User: The target is the retrovirus-related Pol polyprotein from transposon TNT 1-94 of rosids, possibly just one domain of it.

Target sequence: MKYTKKDTIRQRSIIGNYYHWEMTEEKDIKIQINEYHKLLEDLKSKNLFLPNVFILELLIEKLLENWTNYKKHLKHRHKKISLTDLITHIIIEDANRKECAVAKAKSLATKANVV

Starting minibinder: SVKAVVKVFKKFIKKAKKLPKSDDEGFEDAFIDFVLELADVLQEEDLDEEDEDRLDFLIRKLLRFARGGPGYYYDDDDALDEIEEALDELEEEQ

Predicted structure:
């Protein structure tokens, strides 16, 4: 027998943490991706090896609520991608959204100053 | 074989359907059981590329359903039936 009762309890706890993990708007996206990586390393440390699609799709589903259109684009992709590629796409999308927010704020400030 | 994977999925769906909608702890326990059992079966099985693609499809469907826990899946009661139907079709093709 490969597992003890303590090992099973720890496996269940790690899977629970993985299930409950959520992104929030208050944290930087790179910090939150690093949190996800740590959860995956915890799974590996207990010999829990999930299919790549499981890891990818859970991350996609956990993206913020206001990313719904981007989630749809990711789900409809025809090409298989690595976790590294997905993370790169997420970081780029976050940067684009921040740039758009800055541009919008400038536009509103310009309108407020017009005489 | 894919039959072992299908049995793991069907076991989870049966548990999820029996749980009260408000039983978050019961749903989490069922999900944890599912993950443990799936990991064990996939260590033992060699799936061909076609069966891996079918597994990928089923995983995507299930994770969309399970993302929000019991409260979210009740808005989409047909989601479990859809997944179960896809599992039955997969068994018939084997």
């Amino acid at each position: 027998m490969k597992y003890t009762k303590k090992d099973t309890i720890r496996q269940r706890s790690i899977i629970g943490n993985y299930y409950h993990w959520e992104m929030t708007e208050e944290k930087d996206i790179k910090i939150q991706i690093n949190e996800y990586h740590k959860l995956l390393e915890d799974l590996k440390s207990k010999n829990l090896f999930l299919p790549n699609v499981f890891i990818l799709e859970l991350l996609i589903e956990k993206l913020l609520e206001n990313w719904t259109n981007y989630k749809k684009h990711l789900k409809h992709r025809h090409k298989k991608i690595s976790l590294t590629d997905l993370i790169t796409h997420i970081i780029i999308e976050d940067a684009n959204r921040k740039e758009c927010a800055v541009a919008k704020a400038k536009s509103l400030a310009t309108k407020a100053n017009v005489v | 074989s894919v039959k072992a994977v299908v049995k793991v999925f069907k076991k989870f769906i049966k548990k999820a359907k029996k749980l009260p909608k408000s039983d978050d702890e019961g749903f989490e326990d069922a999900f944890i059981d599912f993950v443990l059992e799936l990991a064990d079966v996939l260590q033992e099985e060699d799936l061909d590329e076609e069966d891996e693609d079918r597994l990928d499809f089923l995983i995507r469907k299930l994770l969309r359903f399970a993302r929000g826990g019991p409260g979210y899946y009740y808005d989409d009661d047909d989601a479990l039936d859809e997944i179960e139907e896809a599992l039955d079709e997969l068994e018939e093709e084997q």

Where is the site?

Reply: It is mostly helical. The binder's second helix lies along the target's Arg12, Ile15 and Tyr19, and its third along Val53, Phe54 and Glu57. All structures and binding outcomes here are computed, with no experiment behind them.

User: Up, down or flat: how do F27Y and I32M together affect binding?

Reply: Down, by prediction. Binder residue 27 loses steady contact with the target's Tyr19, while Met32 keeps isoleucine's partners and adds the target's Gly16 and Tyr19. Either mutation could be responsible.

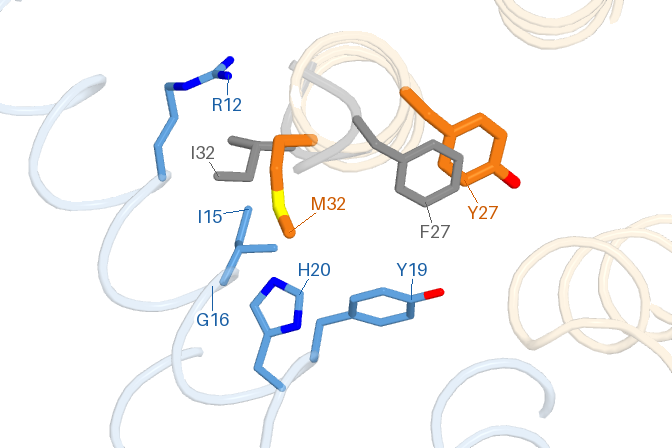
I32M and F27Y near target Arg12, Ile15, Tyr19 and His20, with old side chains gray, new ones orange and target residues blue. Only one of the repeated predictions is pictured each time, with dashes for its possible hydrogen bonds; the text follows the consensus of the predictions, so the two can differ.

User: Which binds more tightly, the running best or a mutant with L36Q, I59K and G69M?

Reply: The running best, by a wide predicted margin. The mutant cannot be placed reliably. Leu36 originally touches the target's Gln11, Ile15 and Leu48, and Ile59 its Pro51, Val53 and Phe54. Polar replacements plausibly spoil these largely greasy contacts, though no mutation is isolated.

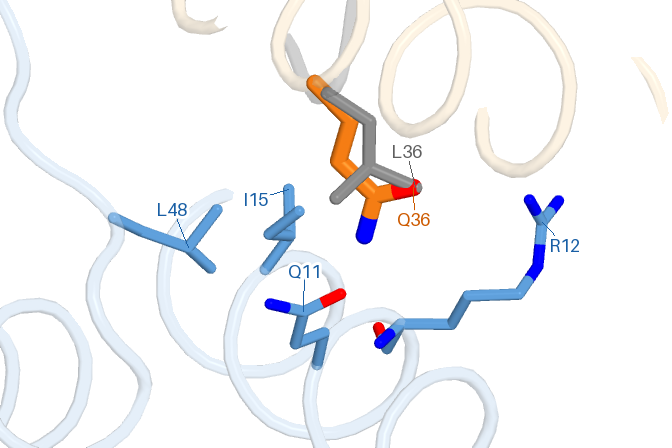
L36Q laid onto the earlier pose, near target Gln11, Arg12, Ile15 and Leu48.

User: Is D56F likely to be harmful?

Reply: Yes, likely very harmful. Phenylalanine touches the target's Val53 as aspartate does, but the binder's Arg60 loses Val53 and its Phe27 loses the target's Tyr19. The bulky ring may disturb the fit.

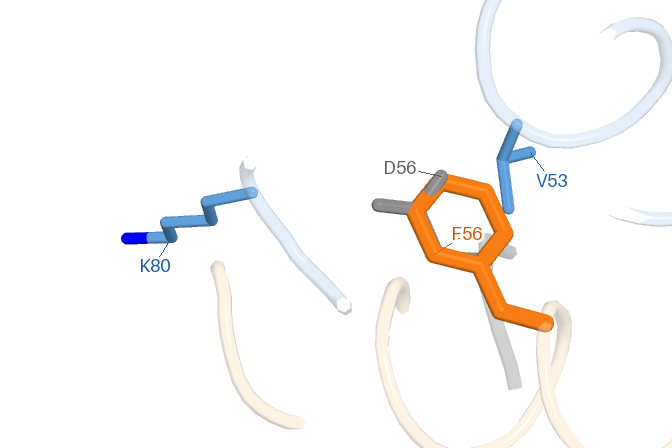
D56F near target Val53 and Lys80.

User: Suppose someone swaps in G69R. Is that an upgrade?

Reply: No, a predicted wash. Like glycine, arginine at this loop position only grazes the target's Tyr19. Elsewhere, a salt bridge from binder Arg64 to target Glu61 replaces one from binder Arg60 to target Glu57.

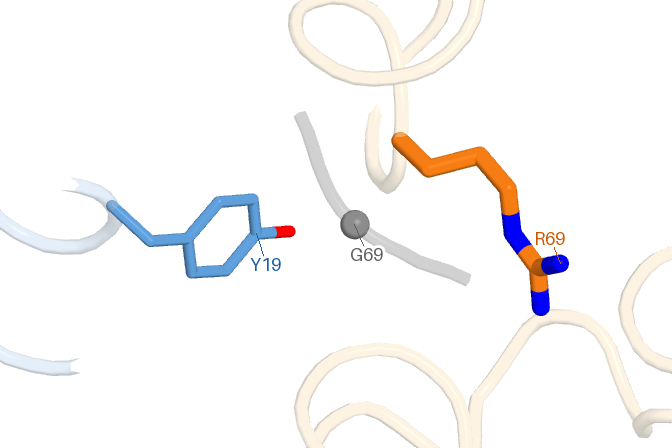
G69R near target Tyr19.

User: True or false: V35E boosts affinity.

Reply: False; predicted affinity falls sharply. Valine rests against the target's Ile15 and Leu50. Glutamate leaves them for its Phe54 and Tyr19, hydrogen-bonding to the latter. That bond probably cannot repay putting a charge among hydrophobic residues.

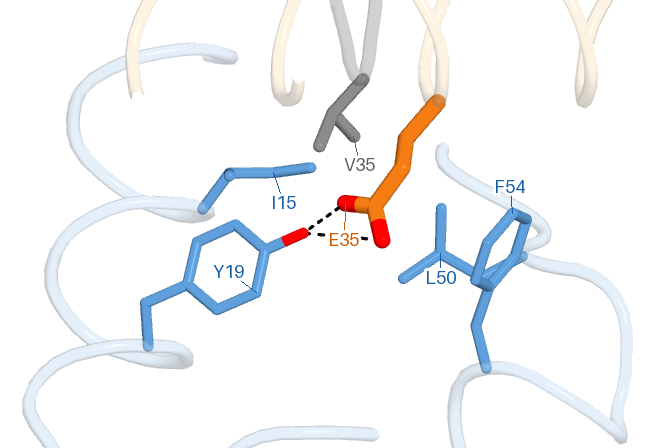
V35E near target Ile15, Tyr19, Leu50 and Phe54.

User: Is D53E up, down or flat?

Reply: Flat, in the prediction. The longer glutamate loses aspartate's salt bridge to the target's Lys80, suggesting that this pairing contributes little.

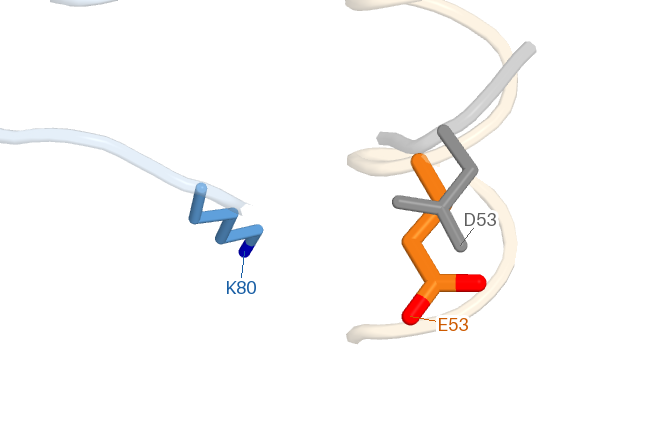
D53E near target Lys80.

User: Which binds more tightly, G69Y or the running best?

Reply: Neither; their predictions look equivalent. Tyrosine settles against the target's Tyr19, which glycine only skims, but binder Phe27 loses that residue and binder Leu38 loses target Phe54. These changes may cancel.

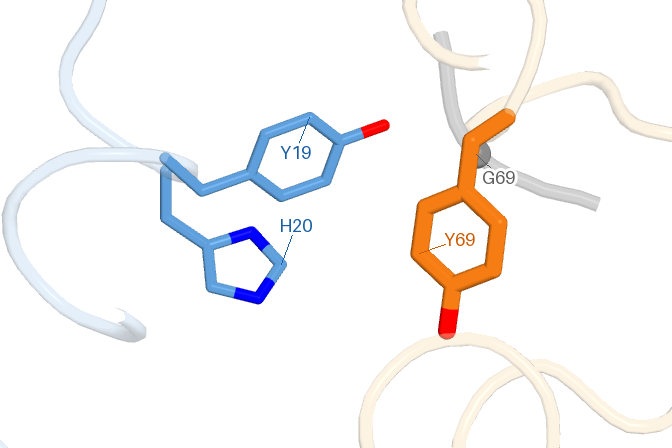
G69Y near target Tyr19 and His20.

User: Is E28A likely to hurt?

Reply: No, likely neutral. Alanine retains contact with the target's Tyr19 but gives up its His20, including a hydrogen bond that therefore seems dispensable.

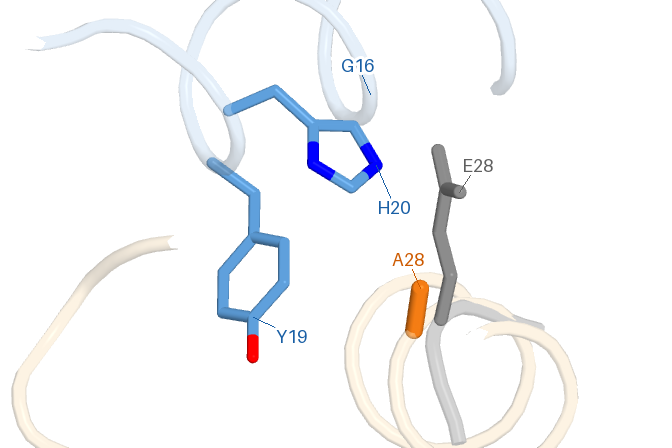
E28A near target Gly16, Tyr19 and His20.

User: Would F31M be an upgrade?

Reply: Yes, a predicted upgrade, and it becomes the running best. Phenylalanine touches the target's Tyr19 and Phe54, whereas methionine keeps only Tyr19. Meanwhile binder Ile32 reaches target Gly16, and binder Gln43 hydrogen-bonds to the target's Asn47 backbone. A flexible side chain may let the helix settle better, but contacts are also lost, so the cause is uncertain.

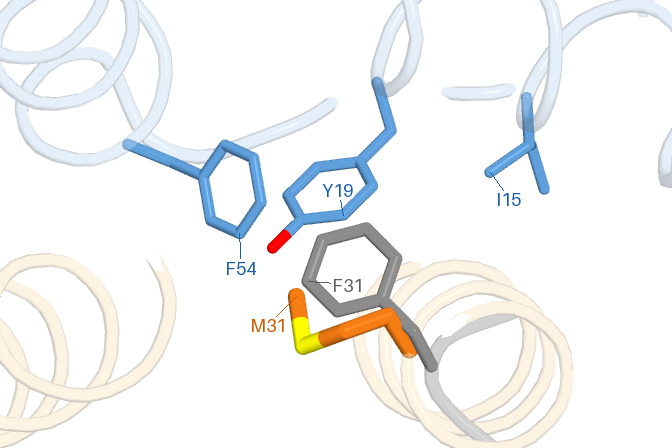
F31M near target Ile15, Tyr19 and Phe54.

User: True or false: adding A66K raises affinity.

Reply: False; predicted affinity stays level. Alanine hardly reaches the target's Tyr19, while lysine lies near its like-charged Lys71. Binder Arg67 also loses a salt bridge to target Glu22, at no apparent net cost.

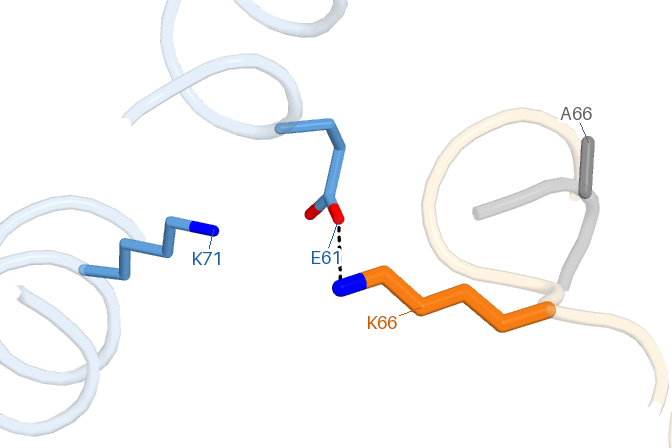
A66K near target Glu61 and Lys71, with the old binder laid onto the new pose.

User: Up, down or flat for I32V with L63F?

Reply: Flat, as modelled. The smaller Val32 keeps the target's Arg12 and Ile15 but loses its Gly16. Phe63 retains leucine's contacts with the target's Phe54, Glu57 and Leu58 and adds Glu61. A loss may offset a gain.

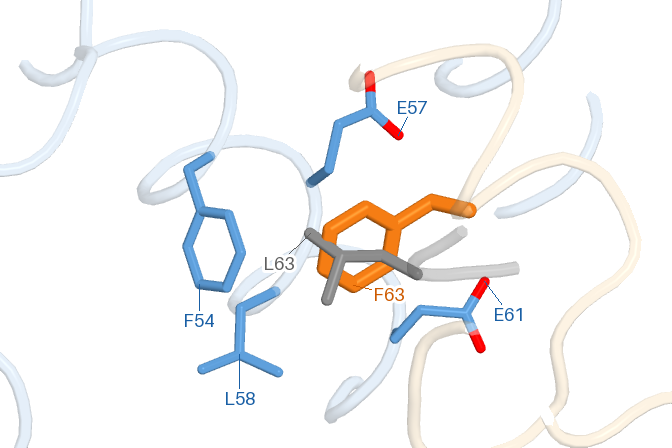
L63F near target Phe54, Glu57, Leu58 and Glu61.

User: Which binds more tightly, V35I with L63F or the running best?

Reply: The mutant is predicted to, and both mutations carry forward. Ile35 keeps valine's current target partners, Ile15, Leu50 and Phe54, and adds Tyr19. Phe63 touches the same residues as leucine. Isoleucine's extra carbon may fill the hydrophobic patch better, though V35I is not seen alone.

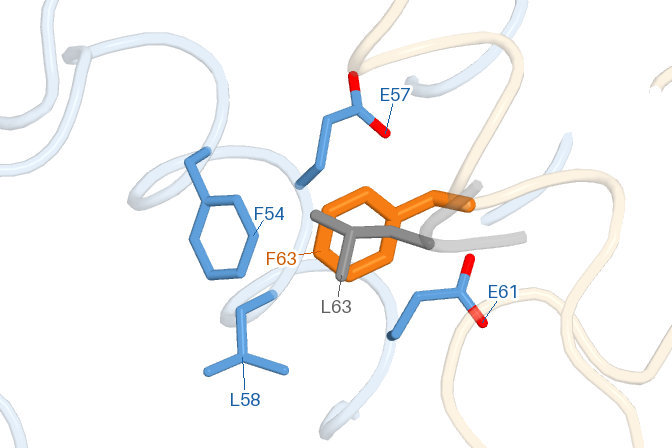
L63F near target Phe54, Glu57, Leu58 and Glu61.

User: Are E28D, M31Y and D56E together likely to be harmful?

Reply: No, likely neutral. Asp28 hydrogen-bonds to the target's Tyr19 instead of its His20, Tyr31 adds contact with target Phe54, and Glu56 gains a salt bridge to target Lys80. Binder Leu38 loses target Pro51, and the extra contacts bring no predicted net benefit.

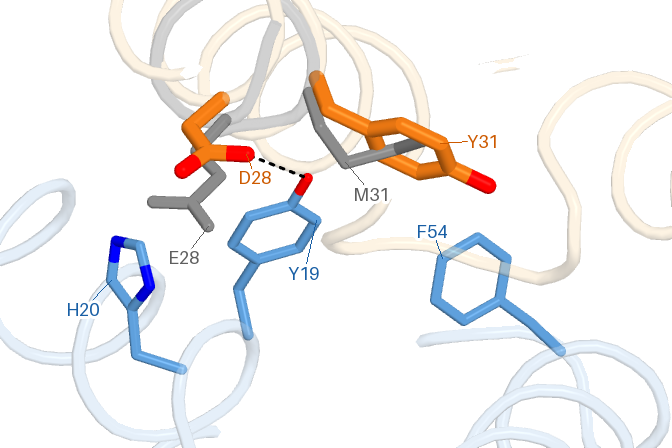
E28D and M31Y near target Tyr19, His20 and Phe54.

User: Suppose I32K, L38Y and P70H go in. Is that an upgrade?

Reply: No, a predicted downgrade. Lys32 leaves the target's Arg12 and Gly16, touching its Tyr19 and hydrogen-bonding to its His20. Tyr38 adds target Phe54, His70 has no steady partner, and binder Ile35 loses target Leu50. Lysine may suit the neighborhood of the positive Arg12 poorly, but the mutations cannot be separated.

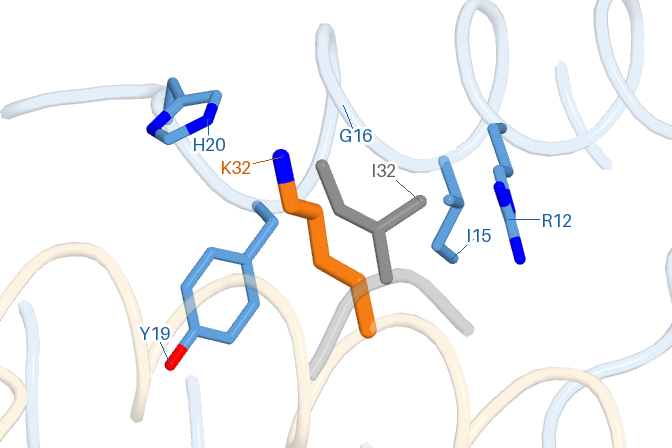
I32K near target Arg12, Ile15, Gly16, Tyr19 and His20.

User: True or false: K3L, D40R and A66R together boost affinity.

Reply: True, predicted affinity goes up, and all three join the running best. Where aspartate only brushes the target's Tyr3, the longer Arg40 lies against it and hydrogen-bonds to the target's Thr8 and Gln11. Binder residue 3 has no steady contact before or after, and Arg66 just grazes target Glu61. No single mutation can be credited.

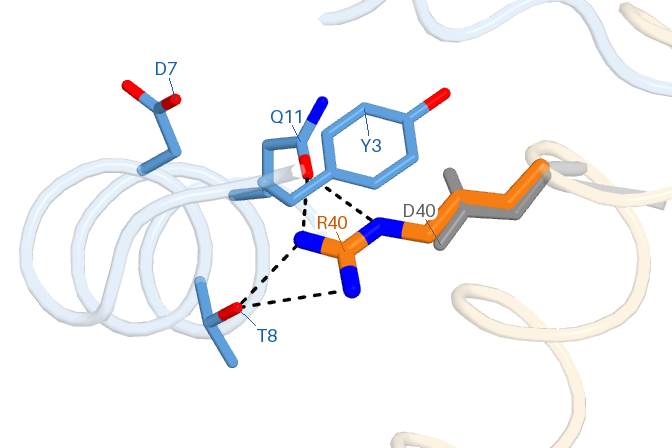
D40R near target Tyr3, Asp7, Thr8 and Gln11.

User: Is R40N up, down or flat?

Reply: Flat, by prediction. Asparagine loses arginine's contacts and merely skims the target's Leu48, so those hydrogen bonds seem unnecessary. The previous gain might reflect removing aspartate's charge near target Asp7, or the accompanying mutations.

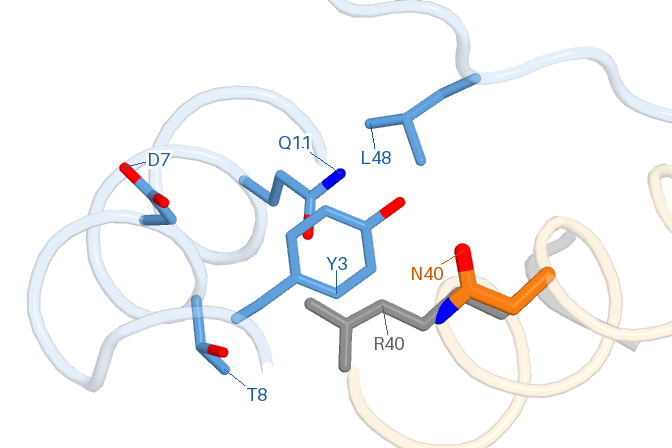
R40N near target Tyr3, Asp7, Thr8, Gln11 and Leu48.

User: Which design is best overall?

Reply: The one carrying K3L, F31M, V35I, D40R, L63F and A66R. Its modelled interface is confident, and it is predicted to bind far better than the start.

Final sequence: SVLAVVKVFKKFIKKAKKLPKSDDEGFEDAMIDFILELARVLQEEDLDEEDEDRLDFLIRKLFRFRRGGPGYYYDDDDALDEIEEALDELEEEQ

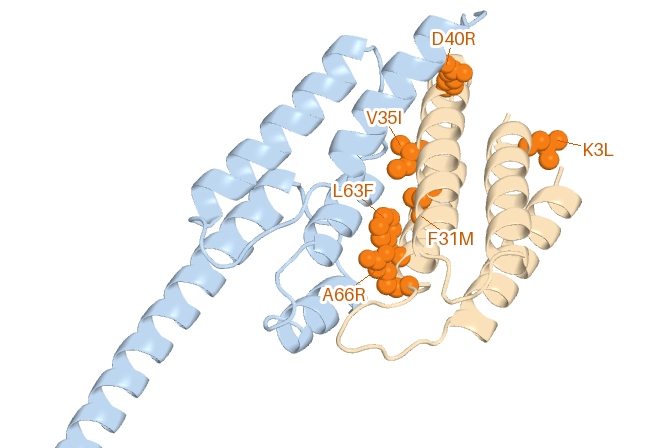
The final complex, with the target pale blue, the binder pale orange and side chains that differ from the start as orange spheres.

User: What does this target want from a binder?

Reply: The predictions favor a hydrophobic core. That means methionine at binder position 31 and isoleucines at 32 and 35, against the target's Ile15, Tyr19, Leu50 and Phe54. Leu36 also meets target Ile15, while Ile59 and Phe63 cover the target's stretch from Pro51 to Glu61.

Around this core, binder Asp29 and Asp33 pair with target Arg12, and binder Arg60 with target Glu57, though none is mutated here. Binder positions 28, 40, 53, 66 and 69 tolerate the replacements tried, so a new hydrogen bond or salt bridge there need not help.

The predictions argue most clearly against glutamate at 35 and phenylalanine at 56. On the weaker evidence of combined mutations, they also disfavor polar or charged side chains at 32, 36 and 59.